# Mutating a minibinder against a Pseudoalteromonas lipoprotein

Target, an Sbal_3080 family lipoprotein: MCIAEHKQVKEGVVTALQEGFAKHNVETKVITANYVMKHQAYQTEFESVDAQGCNAVAFYVANWHWDLALYMSYANIWVKDVEQTNTIAQASYRAGAGLDKFIDAKEKIIELVDAMFIQVEEQKAVTDKTKTAI

Starting binder: GPNWARITIPIERNGVVRPIRIVLTRRNARRWRRYLLREARRLSRRDQRRFRDYLRNALRLSREAGVPTYGQRLAQRLLEFLLREVERVIRSN

Computed backbone of the complex, before any changes:
Amino acid sequence: MCIAEHKQVKEGVVTALQEGFAKHNVETKVITANYVMKHQAYQTEFESVDAQGCNAVAFYVANWHWDLALYMSYANIWVKDVEQTNTIAQASYRAGAGLDKFIDAKEKIIELVDAMFIQVEEQKAVTDKTKTAI
Amino acid sequence: GPNWARITIPIERNGVVRPIRIVLTRRNARRWRRYLLREARRLSRRDQRRFRDYLRNALRLSREAGVPTYGQRLAQRLLEFLLREVERVIRSN
């Protein structure tokens, strides 16, 4: 799996993503990419040579805001198949206005990665049951 | 940097969050300290403990940042005051 580096996002986010994927025995490499906001959505471009050996690419955004302290106000992670452009998995987080706003950003990012693997495992289990029933 | 700070202090009473939005300045800091402490004293013991935990965490994170602006330092002093007084209220009850 490859991670498309978002140069405008804090460097610690890539490290947290790599740690999250490694917990699931998924090796990662960081590739150069360009993130551009157009039409209220991120468009992401990377060189095909940089994506050699990638079966899937993880993309991300994460925003920090100041209110009493700096905190991660938003994070979104999505994984696409390099060859098909379909989204395989996605997880997101938005800080609330209540007493649980100040969370550990690294732990939250790892939790989002975990959620994507639960999503994939559930999809795989449904497919396997369908094949068995036939 | 700015000599004021826009901040949000959440007061949760019986599961209902009331975000109090403040433009904190040197001139109004004492008024906000008094108001927020009054609101905190009206909370149940459980809600006071939740507010204490929030204040403690916010203050910890604020100290991990670099040099604060004047306004950010006003906010830090507000957090320090509220945490100290809420802890005192919890111990008294």
């Amino acid at each position: 799996m490859c991670i498309a580096e978002h140069k405008q996002v804090k460097e610690g986010v890539v490290t947290a993503l790599q740690e999250g994927f490694a917990k699931h025995n998924v090796e990662t490499k960081v590739i150069t990419a360009n993130y551009v906001m157009k039409h209220q959505a991120y468009q992401t471009e990377f060189e095909s040579v940089d994506a050699q050996g990638c079966n899937a690419v993880a993309f991300y955004v994460a925003n920090w805001h100041w209110d009493l302290a700096l905190y991660m106000s938003y994070a979104n992670i999505w994984v696409k198949d390099v060859e098909q452009t379909n989204t395989i998995a996605q997880a997101s987080y938005r800080a609330g206005a209540g007493l649980d706003k100040f969370i550990d950003a690294k732990e939250k990012i790892i939790e989002l990665v975990d959620a994507m693997f639960i999503q994939v495992e559930e999809q795989k289990a449904v497919t396997d049951k369908t094949k068995t029933a036939i | 940097g700015p000599n004021w700070a826009r901040i949000t202090i959440p007061i949760e009473r019986n599961g209902v969050v009331r975000p109090i939005r403040i433009v904190l300045t040197r001139r109004n800091a004492r008024r906000w300290r008094r108001y927020l402490l009054r609101e905190a004293r009206r909370l149940s013991r459980r809600d006071q403990r939740r507010f204490r935990d929030y204040l403690r965490n916010a203050l910890r994170l604020s100290r991990e940042a670099g040099v604060p602006t004047y306004g950010q330092r006003l906010a830090q002093r507000l957090l320090e005051f509220l945490l100290r007084e809420v802890e005192r209220v919890i111990r008294s009850n």

The site on the target was largely nonpolar, running from strand residue W66 through loop residues D67 and L68 to a second loop bearing G98, L99 and F102. The binder met it mainly with its first strand and its second and third helices. All structures and binding outcomes here were computed, not measured. Each variant was compared with the working design, the best one up to that point.

## 1. E12I

Binder E12, in the first strand, lay against target L99. The predicted consequence of E12I was weaker binding. Isoleucine still touched L99, but binder P10 no longer did. A branched, nonpolar side chain here may have disturbed its neighbour's fit.

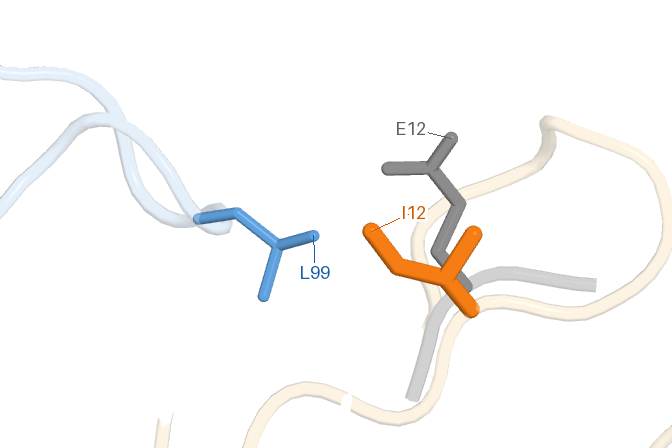
E12I beside target L99, with the old side chain gray, the new one orange and target residues blue. Dashes in these pictures mark polar contacts in a single prediction; the text follows the consensus of the predictions, so the two can differ.

## 2. Y54H

Binder Y54, in the second helix, touched target L68, L99 and F102. The complex bearing Y54H was predicted to be far looser, and no reliable binding arrangement emerged. Histidine, smaller and more polar, probably could not bridge these hydrophobic residues from both target loops.

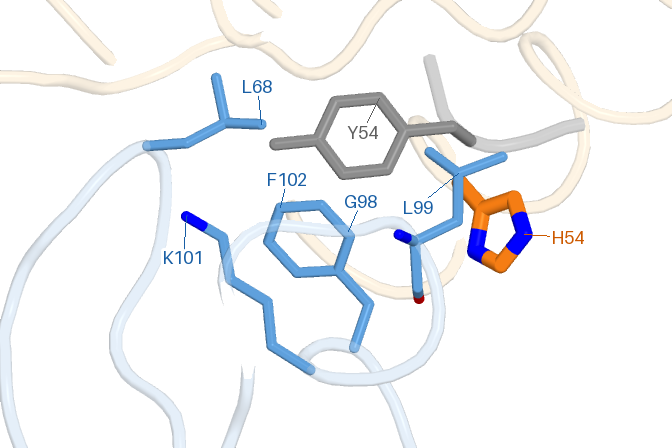
Y54H with target L68, G98, L99, K101 and F102.

## 3. P68S

Binder P68 sat in a loop and had no consistent contact with the target. Per the model, P68S greatly boosted affinity, and it entered the working design. Serine made no lasting contact either, but binder L61 now reached target Y71, and binder A65 reached target L70. Removing proline's backbone constraint may have let the adjoining helix settle against the target.

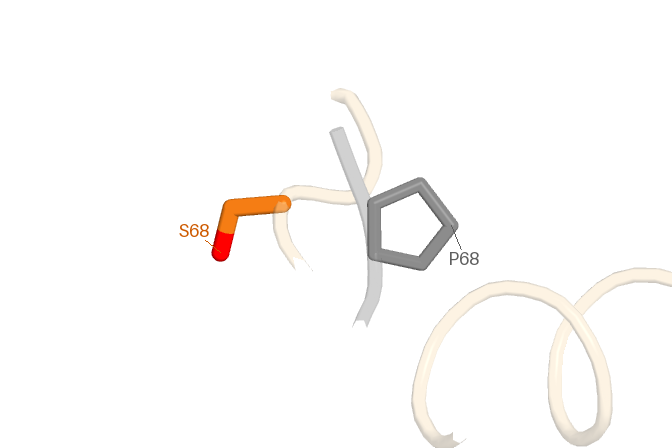
P68S, with no target residue near enough to be drawn.

## 4. I7V

Binder I7, in the first strand, rested on target W66 and L68. With I7V, predicted binding stayed about level, and the working design kept isoleucine. Valine preserved both contacts, suggesting that the extra carbon was dispensable.

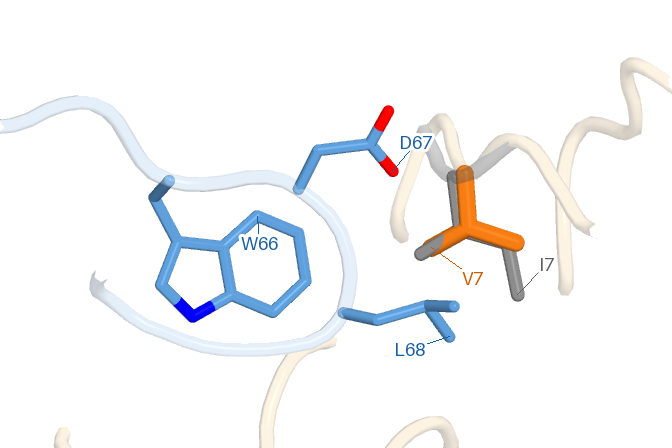
I7V with target W66, D67 and L68.

## 5. L79F

Binder L79, in the third helix, touched target L68. For the L79F variant, computed binding strength shrank sharply. Phenylalanine still met that leucine, but binder Y54 lost it, and the contacts with target Y71 and L70 disappeared. The bulky ring probably pushed the second helix out of place.

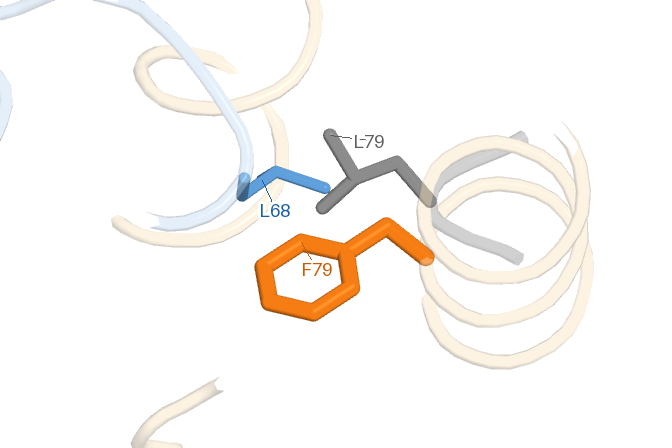
L79F beside target L68.

## 6. A58I

Binder A58, in the second helix, lay against target F102. A58I appeared highly detrimental to predicted binding. Isoleucine reached target L68 as well as F102, but binder Y54, N57 and L61 lost their respective contacts with target L68, F102 and Y71. The larger side chain likely acted as a wedge.

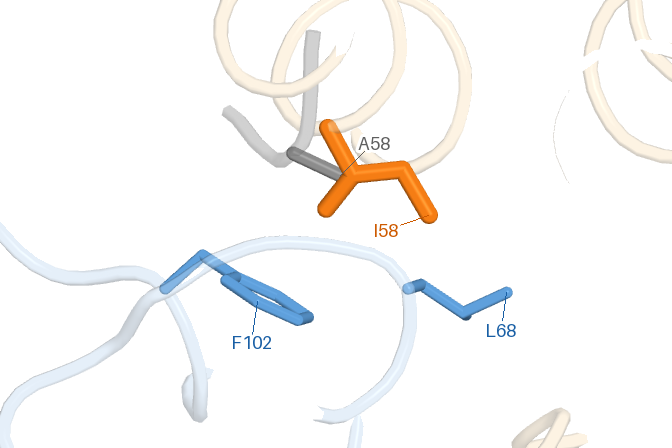
A58I with target L68 and F102.

## 7. F51L

Binder F51, also in the second helix, only grazed target L99. The modelled effect of F51L was a decline in binding. Leucine had no persistent target contact. So marginal a loss hardly explains the result, though the ring may have supported the binder's own fold.

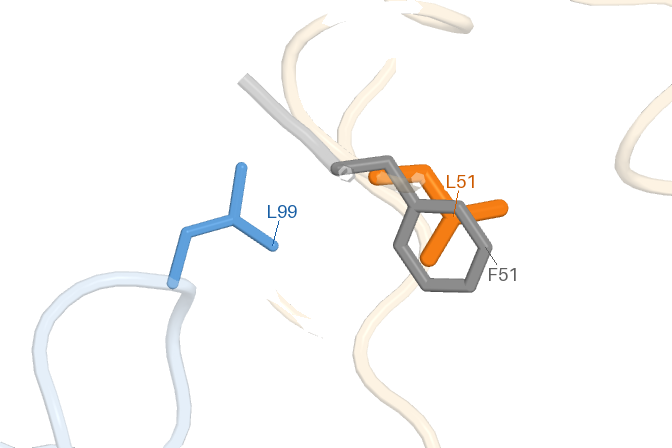
F51L near target L99.

## 8. S62N

Binder S62, in the second helix, brushed target L68 and A69. The complex with S62N was predicted to be about as tight as before, so the mutation was not kept. Asparagine hydrogen-bonded to the backbone of target L68 and touched target A69, as did binder L61. However, binder E64 came close to target D104, and repulsion between these acids may have cancelled the gains.

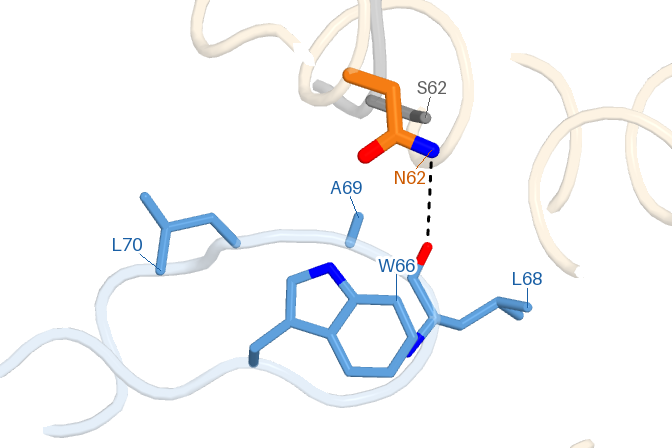
S62N with target W66, L68, A69 and L70.

## 9. E12N

Binder E12 still lay against target L99. Per the model, E12N left affinity essentially unaltered, and glutamate stayed. Asparagine kept the contact. Taken with E12I, this suggested that the position suited a polar side chain but did not need a charge.

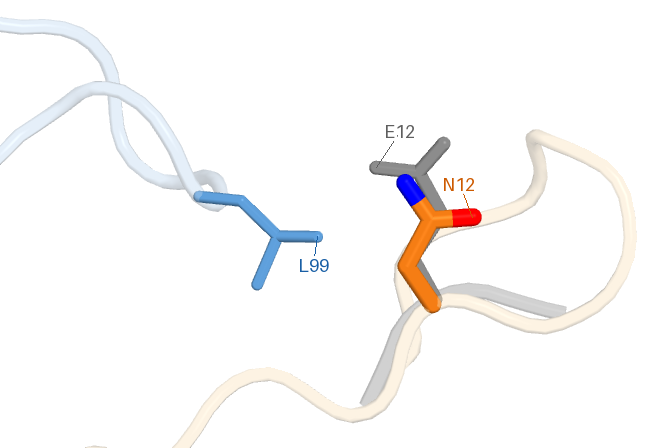
E12N beside target L99.

## 10. R6D

Binder R6, in the first strand, made only glancing contact with target W66 and D67. With R6D, predicted binding stayed put, and the mutation was not adopted. Aspartate was equally peripheral, although binder T8 lost a hydrogen bond to target D67. Position 6 was probably too far out for even a charge reversal to matter much.

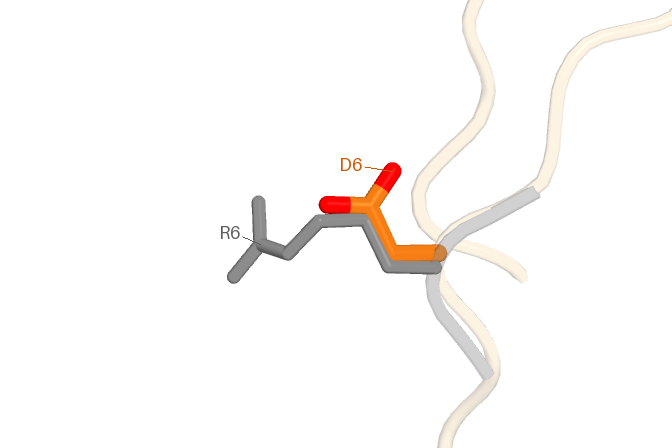
R6D, with no target residue within drawing range.

## 11. P10R

Binder P10, in the first strand, rested on target G98 and L99. For the P10R variant, predicted binding fell steeply, and the binder could not be placed with confidence. A long, charged arginine was probably a poor match for this nonpolar stretch of loop.

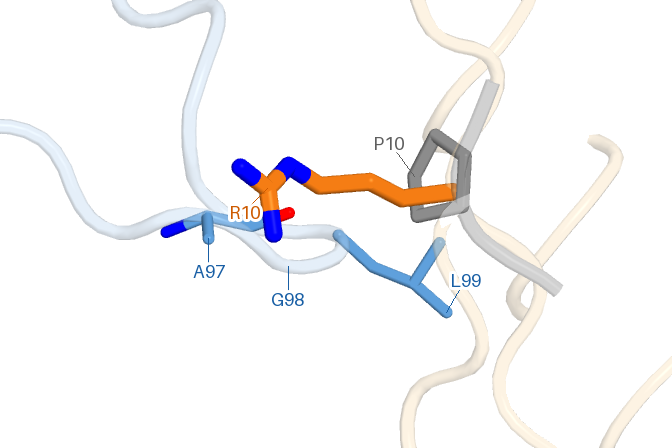
P10R overlaid on the working design's pose, with target A97, G98 and L99.

## 12. A65G

Binder A65, in the second helix, touched target L70. A65G appeared inconsequential for predicted binding, and alanine was retained. Glycine lost the contact, which suggested that it contributed little and was not the main source of the gain from P68S.

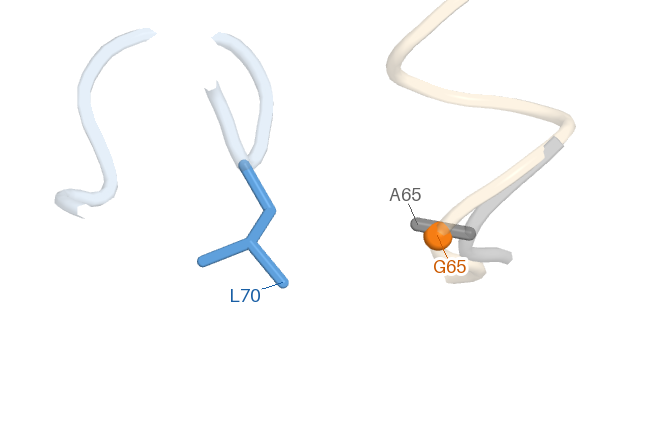
A65G beside target L70.

## 13. P10L

Binder P10 still sat against target G98 and L99. The predicted consequence of P10L was stronger binding, and it joined P68S in the working design. Leucine touched only G98, while binder V17, in the second strand, picked up target L99, and binder Y54 lost target L68. Unlike arginine, leucine kept the position nonpolar, which may have let the target loop settle more comfortably against the strands.

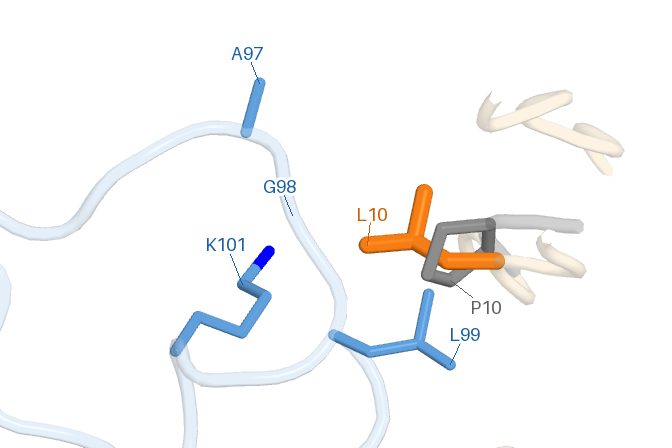
P10L with target A97, G98, L99 and K101.

## 14. Q72L

Binder Q72, in the third helix, lay against target W66. The complex bearing Q72L was expected to be much looser, with no dependable docking arrangement. Leucine might seem a natural partner for tryptophan, but glutamine's reach or polar amide may have been needed; the contacts did not settle which.

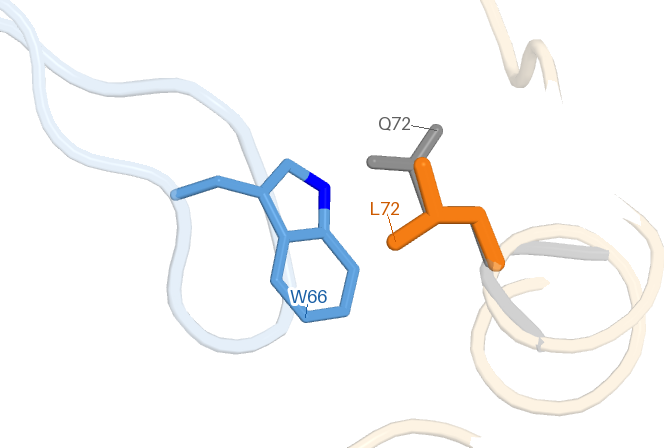
Q72L overlaid on the working design's pose, beside target W66.

## 15. A58V

Binder A58 still touched target F102. Per the model, A58V lowered affinity. Valine contacted target L68 and F102 without displacing other contacts. Its penalty was milder than isoleucine's, consistent with a tight space in which added bulk was costly.

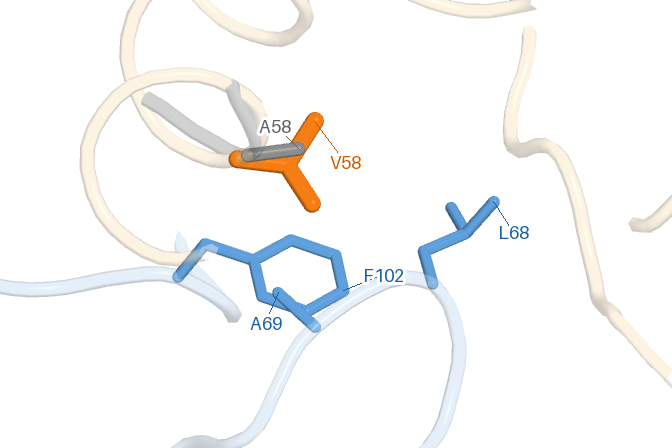
A58V with target L68, A69 and F102.

## 16. R50Q

Binder R50, in the second helix, by now only skimmed target L99. With R50Q, computed binding held about steady, so arginine remained. Glutamine and binder L10 both settled against L99, but these extra contacts at the rim apparently added little.

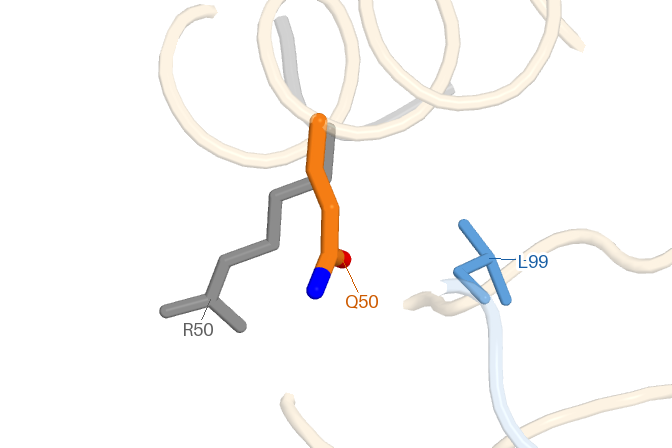
R50Q beside target L99.

## 17. A58M

Binder A58 remained against target F102. For the A58M variant, predicted binding strength dropped drastically, and no credible complex was found. Methionine is flexible and unbranched, so volume, more than branching, was the likely problem at this position.

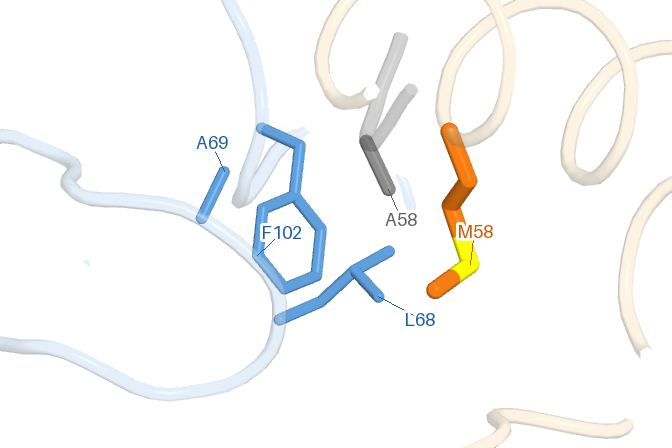
A58M with target L68, A69 and F102.

## What this target wants from a binder

The best design carried P10L + P68S. It was predicted to bind far better than the starting binder, with a confidently modelled interface.

Final binder: GPNWARITILIERNGVVRPIRIVLTRRNARRWRRYLLREARRLSRRDQRRFRDYLRNALRLSREAGVSTYGQRLAQRLLEFLLREVERVIRSN

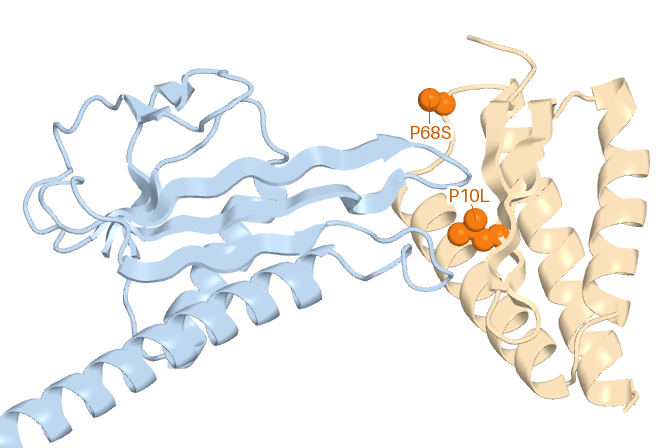
The final complex, with the target pale blue, the binder pale orange and the mutated side chains as orange spheres.

The predictions favor a closely fitted, mostly nonpolar surface. Binder A5, I7, Q72 and A75 covered target W66, while binder I7, I9 and L79 met target L68. Binder Y54, N57, A58 and L61 surrounded target F102, with Y54 also reaching target L99. Polar anchors came from binder T8, hydrogen-bonded to target D67, and binder R60, in a salt bridge with target D104.

Among the side chains tried, the predictions favor tyrosine at binder position 54, a small alanine at 58, leucine at 10 and 79, glutamine at 72, phenylalanine at 51 and a polar residue at 12. They also favor serine over proline in the binder's loop at 68, despite its lack of direct contact. Positions 6, 7, 50, 62 and 65 tolerated the substitutions tested.

They disfavor extra bulk at binder positions 58 and 79, arginine at 10, histidine at 54, leucine at 51, and aliphatic replacements for the polar residues at 12 and 72. Added contacts alone did not improve predicted binding; how the whole surface fitted together seemed to matter more.